User: The target is a DUF86 domain-containing protein from the Parcubacteria group: MPNSNVIKSKLAAMSSYMEELMPFVEKYRRGEMPLDSSEVHIIERMFQLLADAAIDINTHIITRNRLESPDDYEGTFRVLGKSRIIPLGLGEQISSSVGLRNRMVHGYEKVQKKKMLDDISNGIGQYVEYMKYIIEYIEKQPPEN

The starting design is a 63-residue minibinder: MSRAERRRRRRIARKALEEFRALVRLLENSTNPEQRREIQKAAPSILSRYFAAMVEEEEEEEE

Modelled complex:
Amino acid sequence: MPNSNVIKSKLAAMSSYMEELMPFVEKYRRGEMPLDSSEVHIIERMFQLLADAAIDINTHIITRNRLESPDDYEGTFRVLGKSRIIPLGLGEQISSSVGLRNRMVHGYEKVQKKKMLDDISNGIGQYVEYMKYIIEYIEKQPPEN
Amino acid sequence: MSRAERRRRRRIARKALEEFRALVRLLENSTNPEQRREIQKAAPSILSRYFAAMVEEEEEEEE
Repeated sequence: MPNSNVIKSKLAAMSSYMEELMPFVEKYRRGEMPLDSSEVHIIERMFQLLADAAIDINTHIITRNRLESPDDYEGTFRVLGKSRIIPLGLGEQISSSVGLRNRMVHGYEKVQKKKMLDDISNGIGQYVEYMKYIIEYIEKQPPEN
Repeated sequence: MSRAERRRRRRIARKALEEFRALVRLLENSTNPEQRREIQKAAPSILSRYFAAMVEEEEEEEE
């Protein structure tokens, strides 16, 4: 199967996740979402799906280009940054955000939920930029057949 | 689907992609939180139009 079709499929999924996610993120940003609301779980789940799709894309590119594979999934963003597939600073920002969220303790504490939601809210723009650079990457690839 | 319709769908996809690229350039250069928020709100639907036009073209070619 052509590698660009796999990446395009994941990008399409990412755009759908973002469309579903944005109304809830905007509700949170307006201060209209209680931290014990079930909608917090929707944000968390949808953002995790978004991040997972991006990691799948990263892994696919790393493998195809025979780049050095990192020890963890958040490191894949740094690899793409070092390879100039995405800007270096963007790769660092997303990688740090993913690593921070993975280490958060999920529980009933409002402080942890607020930190998670702020990270997600701040991260939306980074994934918008990421998708632009991935689209540019696949447009520059030679035909795979 | 006709060849004219395939060309029309490609034009729709390219226009959507151009719009998306323009929004991202604004996002990358903006420090205004409200402008950044508005860009983030608009971008996903533009991309969905791009992918919808591209998916429909691919399905038609397989017929």

How does it sit on the target?

Reply: Two binder helices lie against a helical face. The structures are computed, and every effect on binding comes from calculation rather than experiment.

On binder helix 1, L17, F20, V24 and L27 cover the target stretch from G125 to I135. Binder R21 forms a salt bridge with target E139, and binder E28 forms one with target K132. On helix 2, binder A43 and L47 meet target V128 and M131, while P44, S48 and F51 follow the target helix running from L11 to E19. Binder R37, Q40 and K41 lie by target E26 and R29. This design is our template, meaning the best so far, on which each round builds.

User: What happens with F20->L, L47->I and Y50->A?

Reply: Predicted affinity is far lower. Binder F20 spans target V128, M131 and K132, whereas leucine reaches only K132. Binder I47 keeps target M131 and adds S15, and A50 gives up a marginal touch on target E139. Losing the ring's hydrophobic coverage is a plausible cause, though the swaps are not separated.

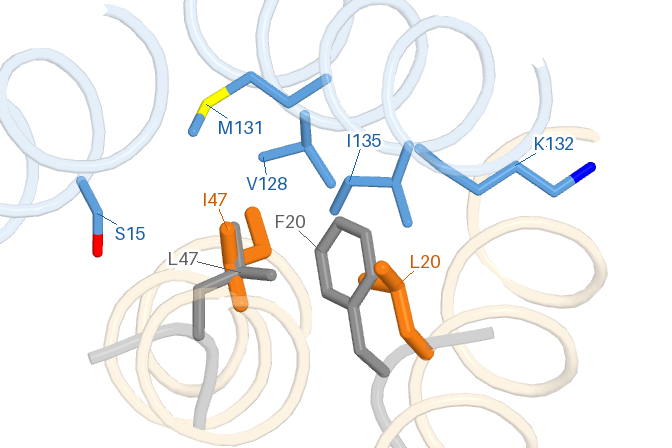
F20->L and L47->I near target S15, V128, M131 and K132, with old side chains gray, new ones orange and target residues blue. In every panel, a dashed line is a polar contact in that particular model; only those that persist from model to model count as bonds in the text.

User: And E19->L, E28->L and Q40->S on the binder?

Reply: The modelled interaction gets much weaker. The variant has no reliable placement, so only the old contacts offer clues. Binder E19 has no lasting partner, but E28 bonds to target K132 and Y133, and Q40 to target R29. Leucine cannot make such polar links, and serine may be too short.

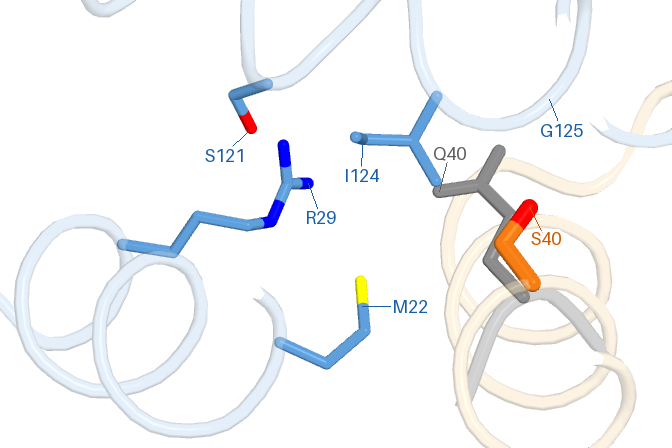
Q40->S beside target M22, R29, I124 and G125.

User: What about F20->T, E28->N and S45->N?

Reply: Together they are expected to reduce affinity sharply. Binder T20 merely grazes target I135, leaving the ring's old patch, and N28 holds none of the glutamate's partners. Binder N45 gains a hydrogen bond to target E19, apparently too little to compensate.

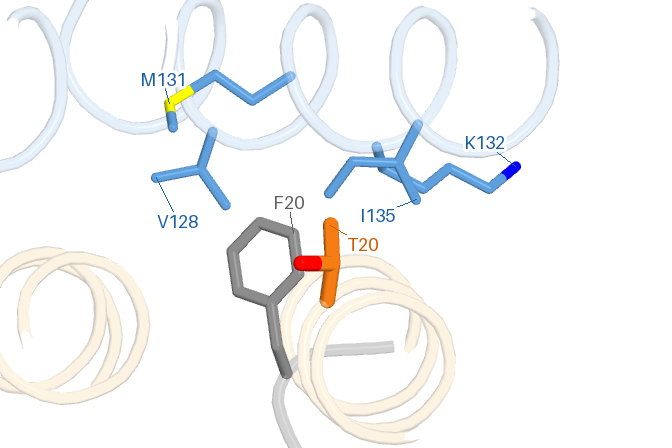
F20->T among target V128, M131, K132 and I135.

User: How do E28->L, R37->K and L47->K fare?

Reply: They are predicted to weaken binding greatly. No trustworthy pose emerges. In the template, binder E28 and R37 form salt bridges with target K132 and E26, and L47 rests on target M131. Removing the charge at 28 while putting one against that methionine could be costly.

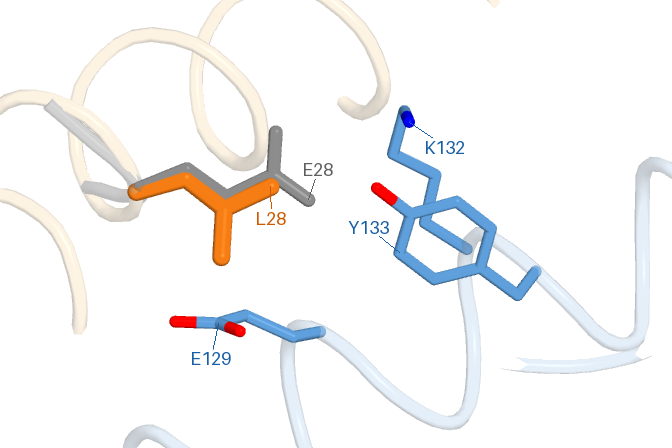
E28->L near target E129, K132 and Y133, with the variant laid onto the template's pose.

User: Suppose the swaps are L27->I, E28->F and S45->K.

Reply: Predicted affinity is much lower, and the binder's position is uncertain. Phenylalanine cannot reproduce binder E28's bonds to target K132 and Y133. Isoleucine, which branches nearer the backbone, may also fit target G125 and V128 less well than leucine.

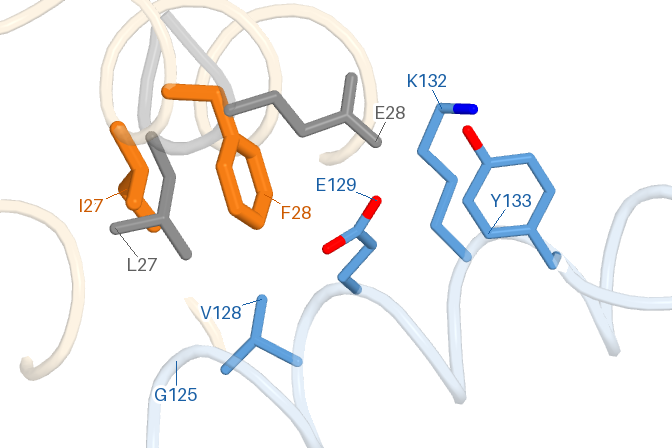
E28->F and L27->I by target G125, V128, E129, K132 and Y133.

User: What do L17->E, P44->N and F51->W do?

Reply: The modelled interaction becomes far weaker, with no dependable pose to inspect. All three original residues supply nonpolar packing: binder L17 on target I135, P44 on target M18 and E19, and F51 on target L11 and A12. Making two polar and enlarging the third probably disrupts that fit.

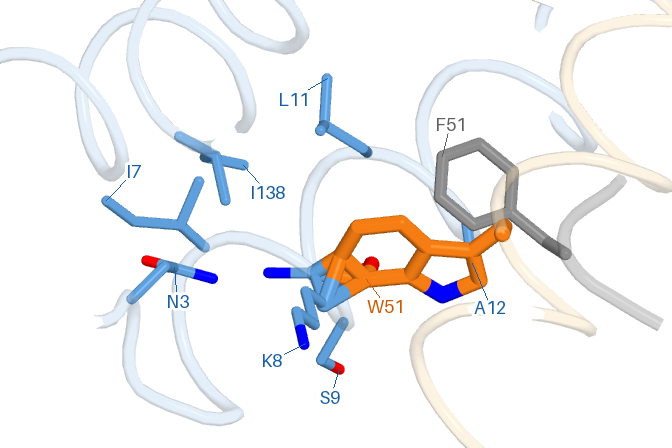
F51->W near target K8, L11 and A12.

User: And a round with V24->I, E28->D and R37->E?

Reply: It is expected to reduce affinity. Binder I24 keeps target K132 but loses E129. The shorter D28 no longer bonds to target K132 or Y133, yet remains near the negative E129, suggesting that reach matters as well as charge. Binder E37 forfeits the salt bridge to target E26.

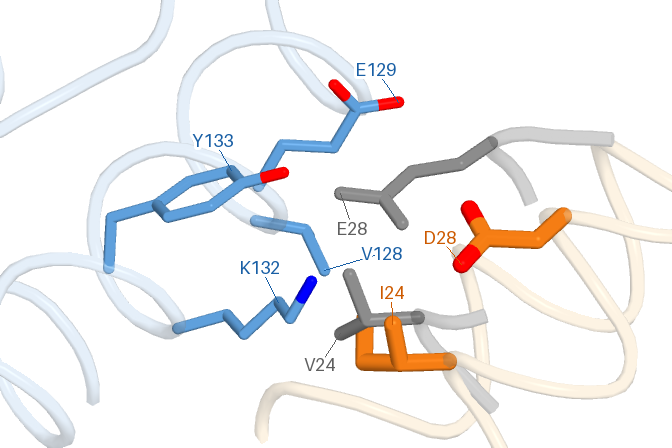
E28->D and V24->I beside target E129, K132 and Y133.

User: What does S48->T do alone?

Reply: Predicted affinity is essentially unchanged, so the template keeps serine. Threonine preserves the hydrogen bonds to target S15 and E19 and adds some packing against the latter. The shared hydroxyl seems to be the useful part.

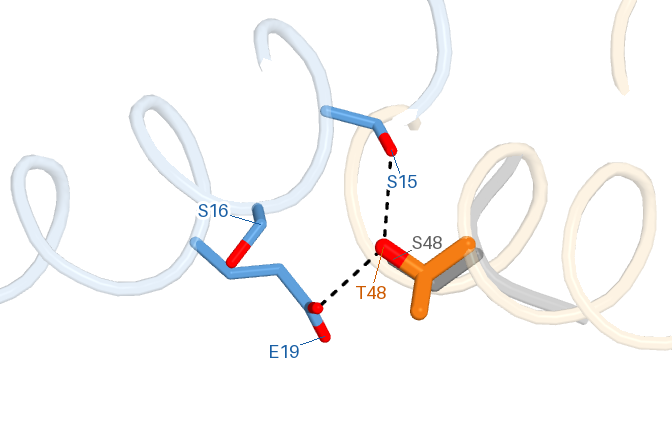
S48->T with target S15, S16 and E19.

User: How about S45->R, F51->K and M54->D?

Reply: This set is predicted to weaken binding severely, and the complex cannot be placed with confidence. Binder S45 and M54 hardly reach the target in the template, whereas F51 lies on target L11 and A12. A charged lysine on that nonpolar patch is a likely liability.

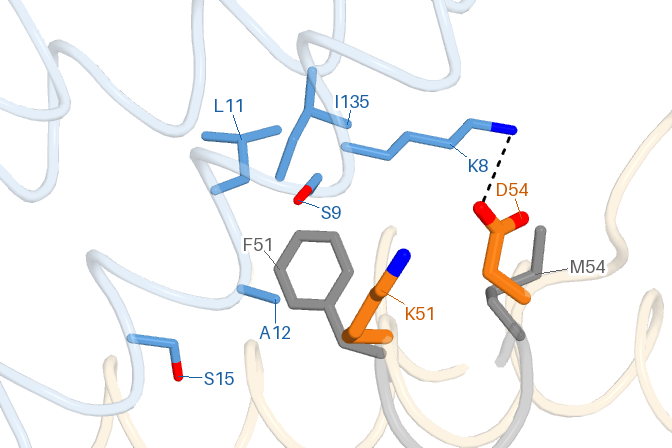
F51->K and M54->D near target K8, L11 and A12.

User: What comes of R21->Y, V24->D and F51->W?

Reply: The modelled interaction gets much weaker. Binder D24 gains a salt bridge to target K132, and W51 extends to target K8 and I135. However, Y21 loses the salt bridge to target E139, binder F20 leaves target M131, and L27 leaves target G125 and V128. The new contacts appear not to repay those losses.

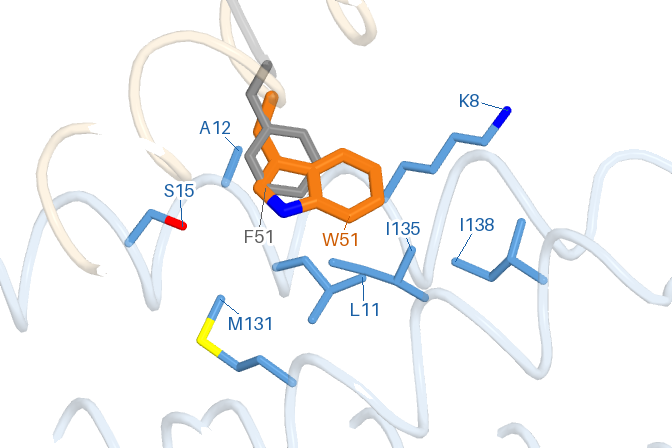
F51->W among target K8, L11, A12 and I135.

User: And L17->A, R21->L and P44->I?

Reply: Predicted affinity is lower. Binder A17 no longer reaches target I135, and L21 trades the salt bridge with target E139 for packing against K132. Binder I44 adds target M22 and V128, but its neighbour A43 loses that same valine, so the added bulk may displace existing packing.

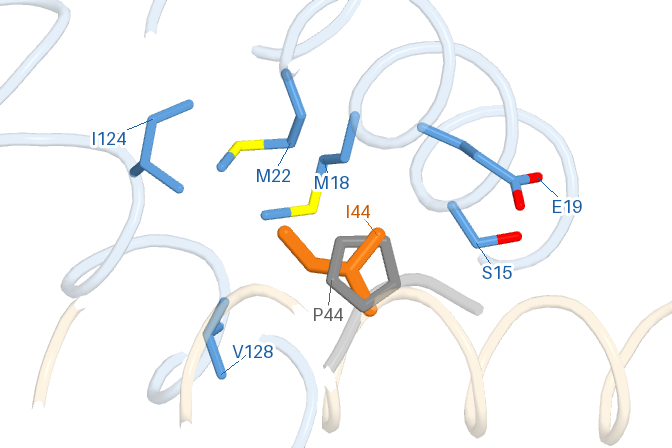
P44->I beside target M18, E19, M22 and V128.

User: What about R21->H by itself?

Reply: That swap is predicted to weaken binding. Arginine pairs with target E139, while histidine, shorter and mostly uncharged, finds no stable partner. With nothing else changed, this suggests the salt bridge is worth keeping.

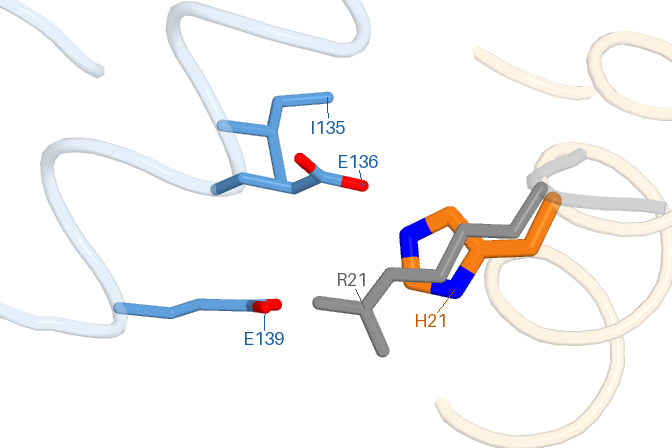
R21->H near target I135, E136 and E139.

User: How does the design respond to E28->K, R36->Q and E58->R?

Reply: The modelled interaction gets weaker. Binder K28 still hydrogen-bonds to target Y133, but now puts a positive charge beside target K132. Binder R58 gains a hydrogen bond to target N5 while approaching the positive K8, and Q36 loses a faint contact with target E129. Charge repulsion may contribute.

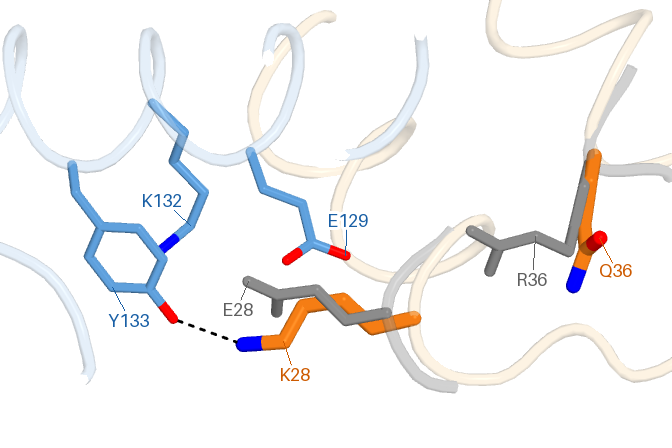
E28->K and R36->Q by target E129, K132 and Y133.

User: And V24->A?

Reply: Predicted affinity is higher, and this variant becomes the template. Valine touches target E129 and K132, while alanine keeps only K132. Farther away, binder F51 picks up target K8. The local contacts do not readily explain the gain, though a smaller side chain may let the helices settle more comfortably. That would fit the earlier rounds containing isoleucine or aspartate here.

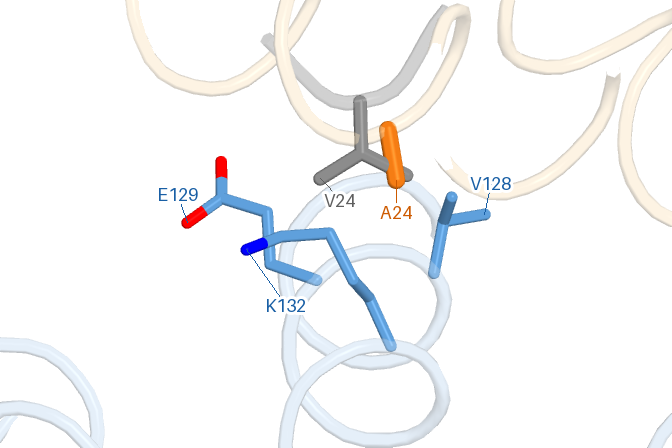
V24->A beside target V128, E129 and K132.

User: What do F20->Y, R25->M and L27->Y do on that template?

Reply: The modelled interaction stays about level, and none is carried forward. Binder Y20 retains the ring's packing on target V128, M131, K132 and I135, adding a hydrogen bond to the V128 backbone. Binder Y27 keeps target G125 but exchanges V128 for E129, and M25, like the arginine, only brushes target K132. Gains and losses may cancel.

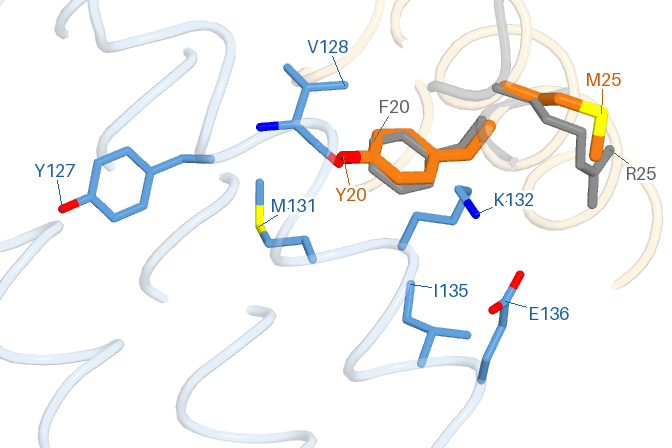
F20->Y and R25->M near target V128, M131, K132 and I135.

User: What about L27->F alone?

Reply: It is expected to reduce affinity. Leucine rests on target G125 and V128, whereas the ring meets G125 and E129. Trading a hydrophobic valine for a charged neighbour plausibly suits phenylalanine poorly.

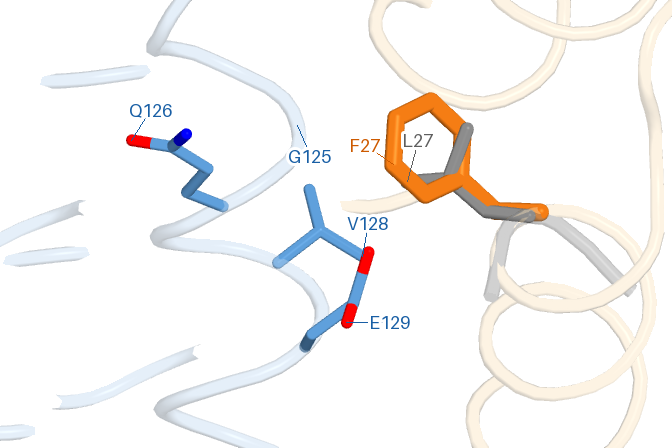
L27->F with target G125, V128 and E129.

User: And L27->F with Q40->E and A52->R?

Reply: The combination is predicted to strengthen binding, so all three swaps join A24 in the template. Binder F27 again touches target G125 and E129. Binder E40 turns glutamine's hydrogen bond with target R29 into a salt bridge, bonds to the target G125 backbone and adds packing on M22, despite the like charge of target E26 nearby. Binder R52 just skims target E19.

Since L27->F alone lowers predicted affinity, the gain seems to need one or both companions. The contacts point to E40, but no variant isolates it.

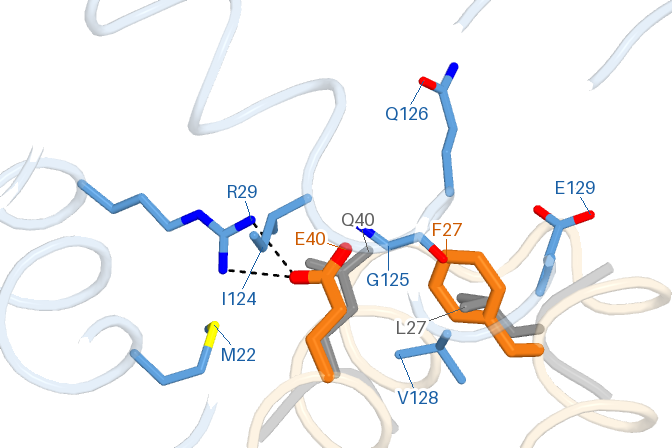
Q40->E and L27->F among target M22, R29, I124, G125 and E129.

User: What does P44->I do on its own here?

Reply: Predicted affinity is lower, and proline stays. Isoleucine keeps target M18 and E19 and adds M22 and V128. Meanwhile binder A43, S45 and L47 lose their packing on target V128, E19 and S15, respectively. As in the earlier round with this swap, a larger residue seems to gain contacts at its neighbours' expense.

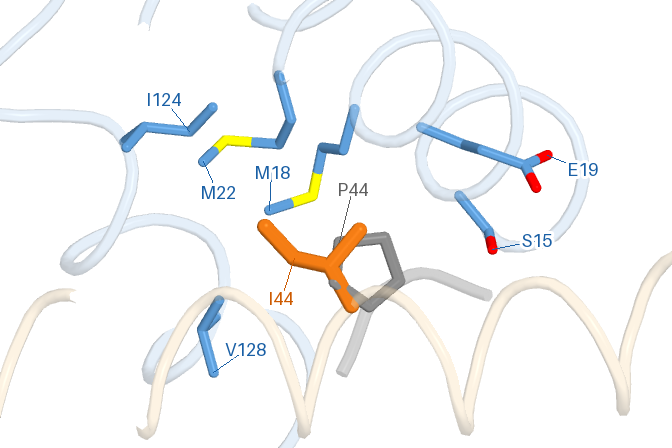
P44->I near target S15, M18, E19, M22 and V128.

User: How about L17->K, N32->S and S48->A?

Reply: The modelled interaction gets far weaker. Binder K17 trades packing on target I135 for a salt bridge with E139, and A48 lacks the hydroxyl that bonds to target S15 and E19. Binder F20 also loses target M131. Position 32, in the binder's loop, makes no lasting contact either way, so the other swaps are likelier causes.

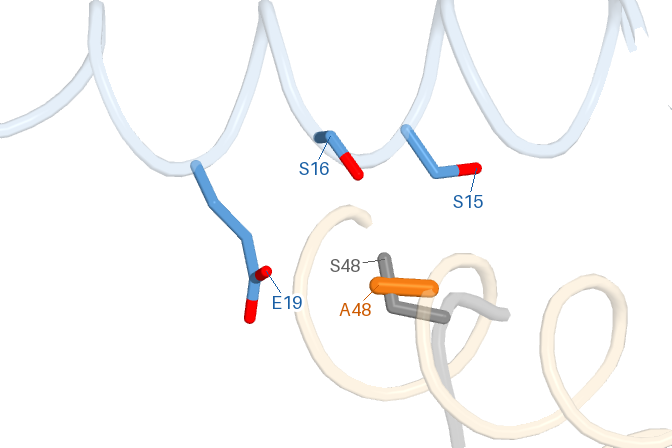
S48->A beside target S15, S16 and E19.

User: Which design comes out best, and what does this target want from a binder?

Reply: The best design carries V24->A, L27->F, Q40->E and A52->R: MSRAERRRRRRIARKALEEFRALARLFENSTNPEQRREIEKAAPSILSRYFRAMVEEEEEEEE

Its predicted affinity is far higher than the starting design's, and its interface is modelled with confidence.

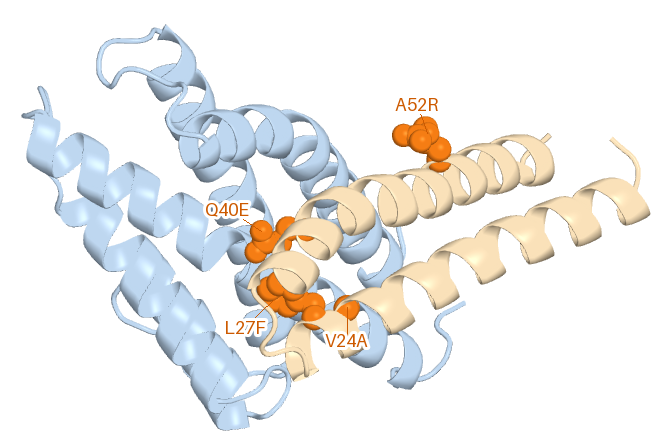
The whole final complex, with the target pale blue, the binder pale orange and side chains that differ from the start as orange spheres.

The predictions favor a hydrophobic core, with an aromatic ring at binder position 20 over target V128, M131, K132 and I135. Binder L17 and L47 support it, and F51 covers target L11 and A12. Much of this evidence comes from combined swaps, so individual shares are uncertain. Single swaps favor compact residues at two binder sites: alanine over valine at 24, and proline over isoleucine at 44.

Around that core, the predictions favor polar side chains with matching charge and sufficient reach: binder R21 for target E139, E28 for target K132 and Y133, a hydroxyl at 48 for target S15 and E19, and probably E40 for target R29. Binder F27 and R52 belong to the best design, but neither is shown to help alone.

The changes to avoid are placing charges on the nonpolar patches, shrinking the ring at 20, shortening or reversing the salt-bridging residues, and adding bulk that costs neighbouring residues their packing.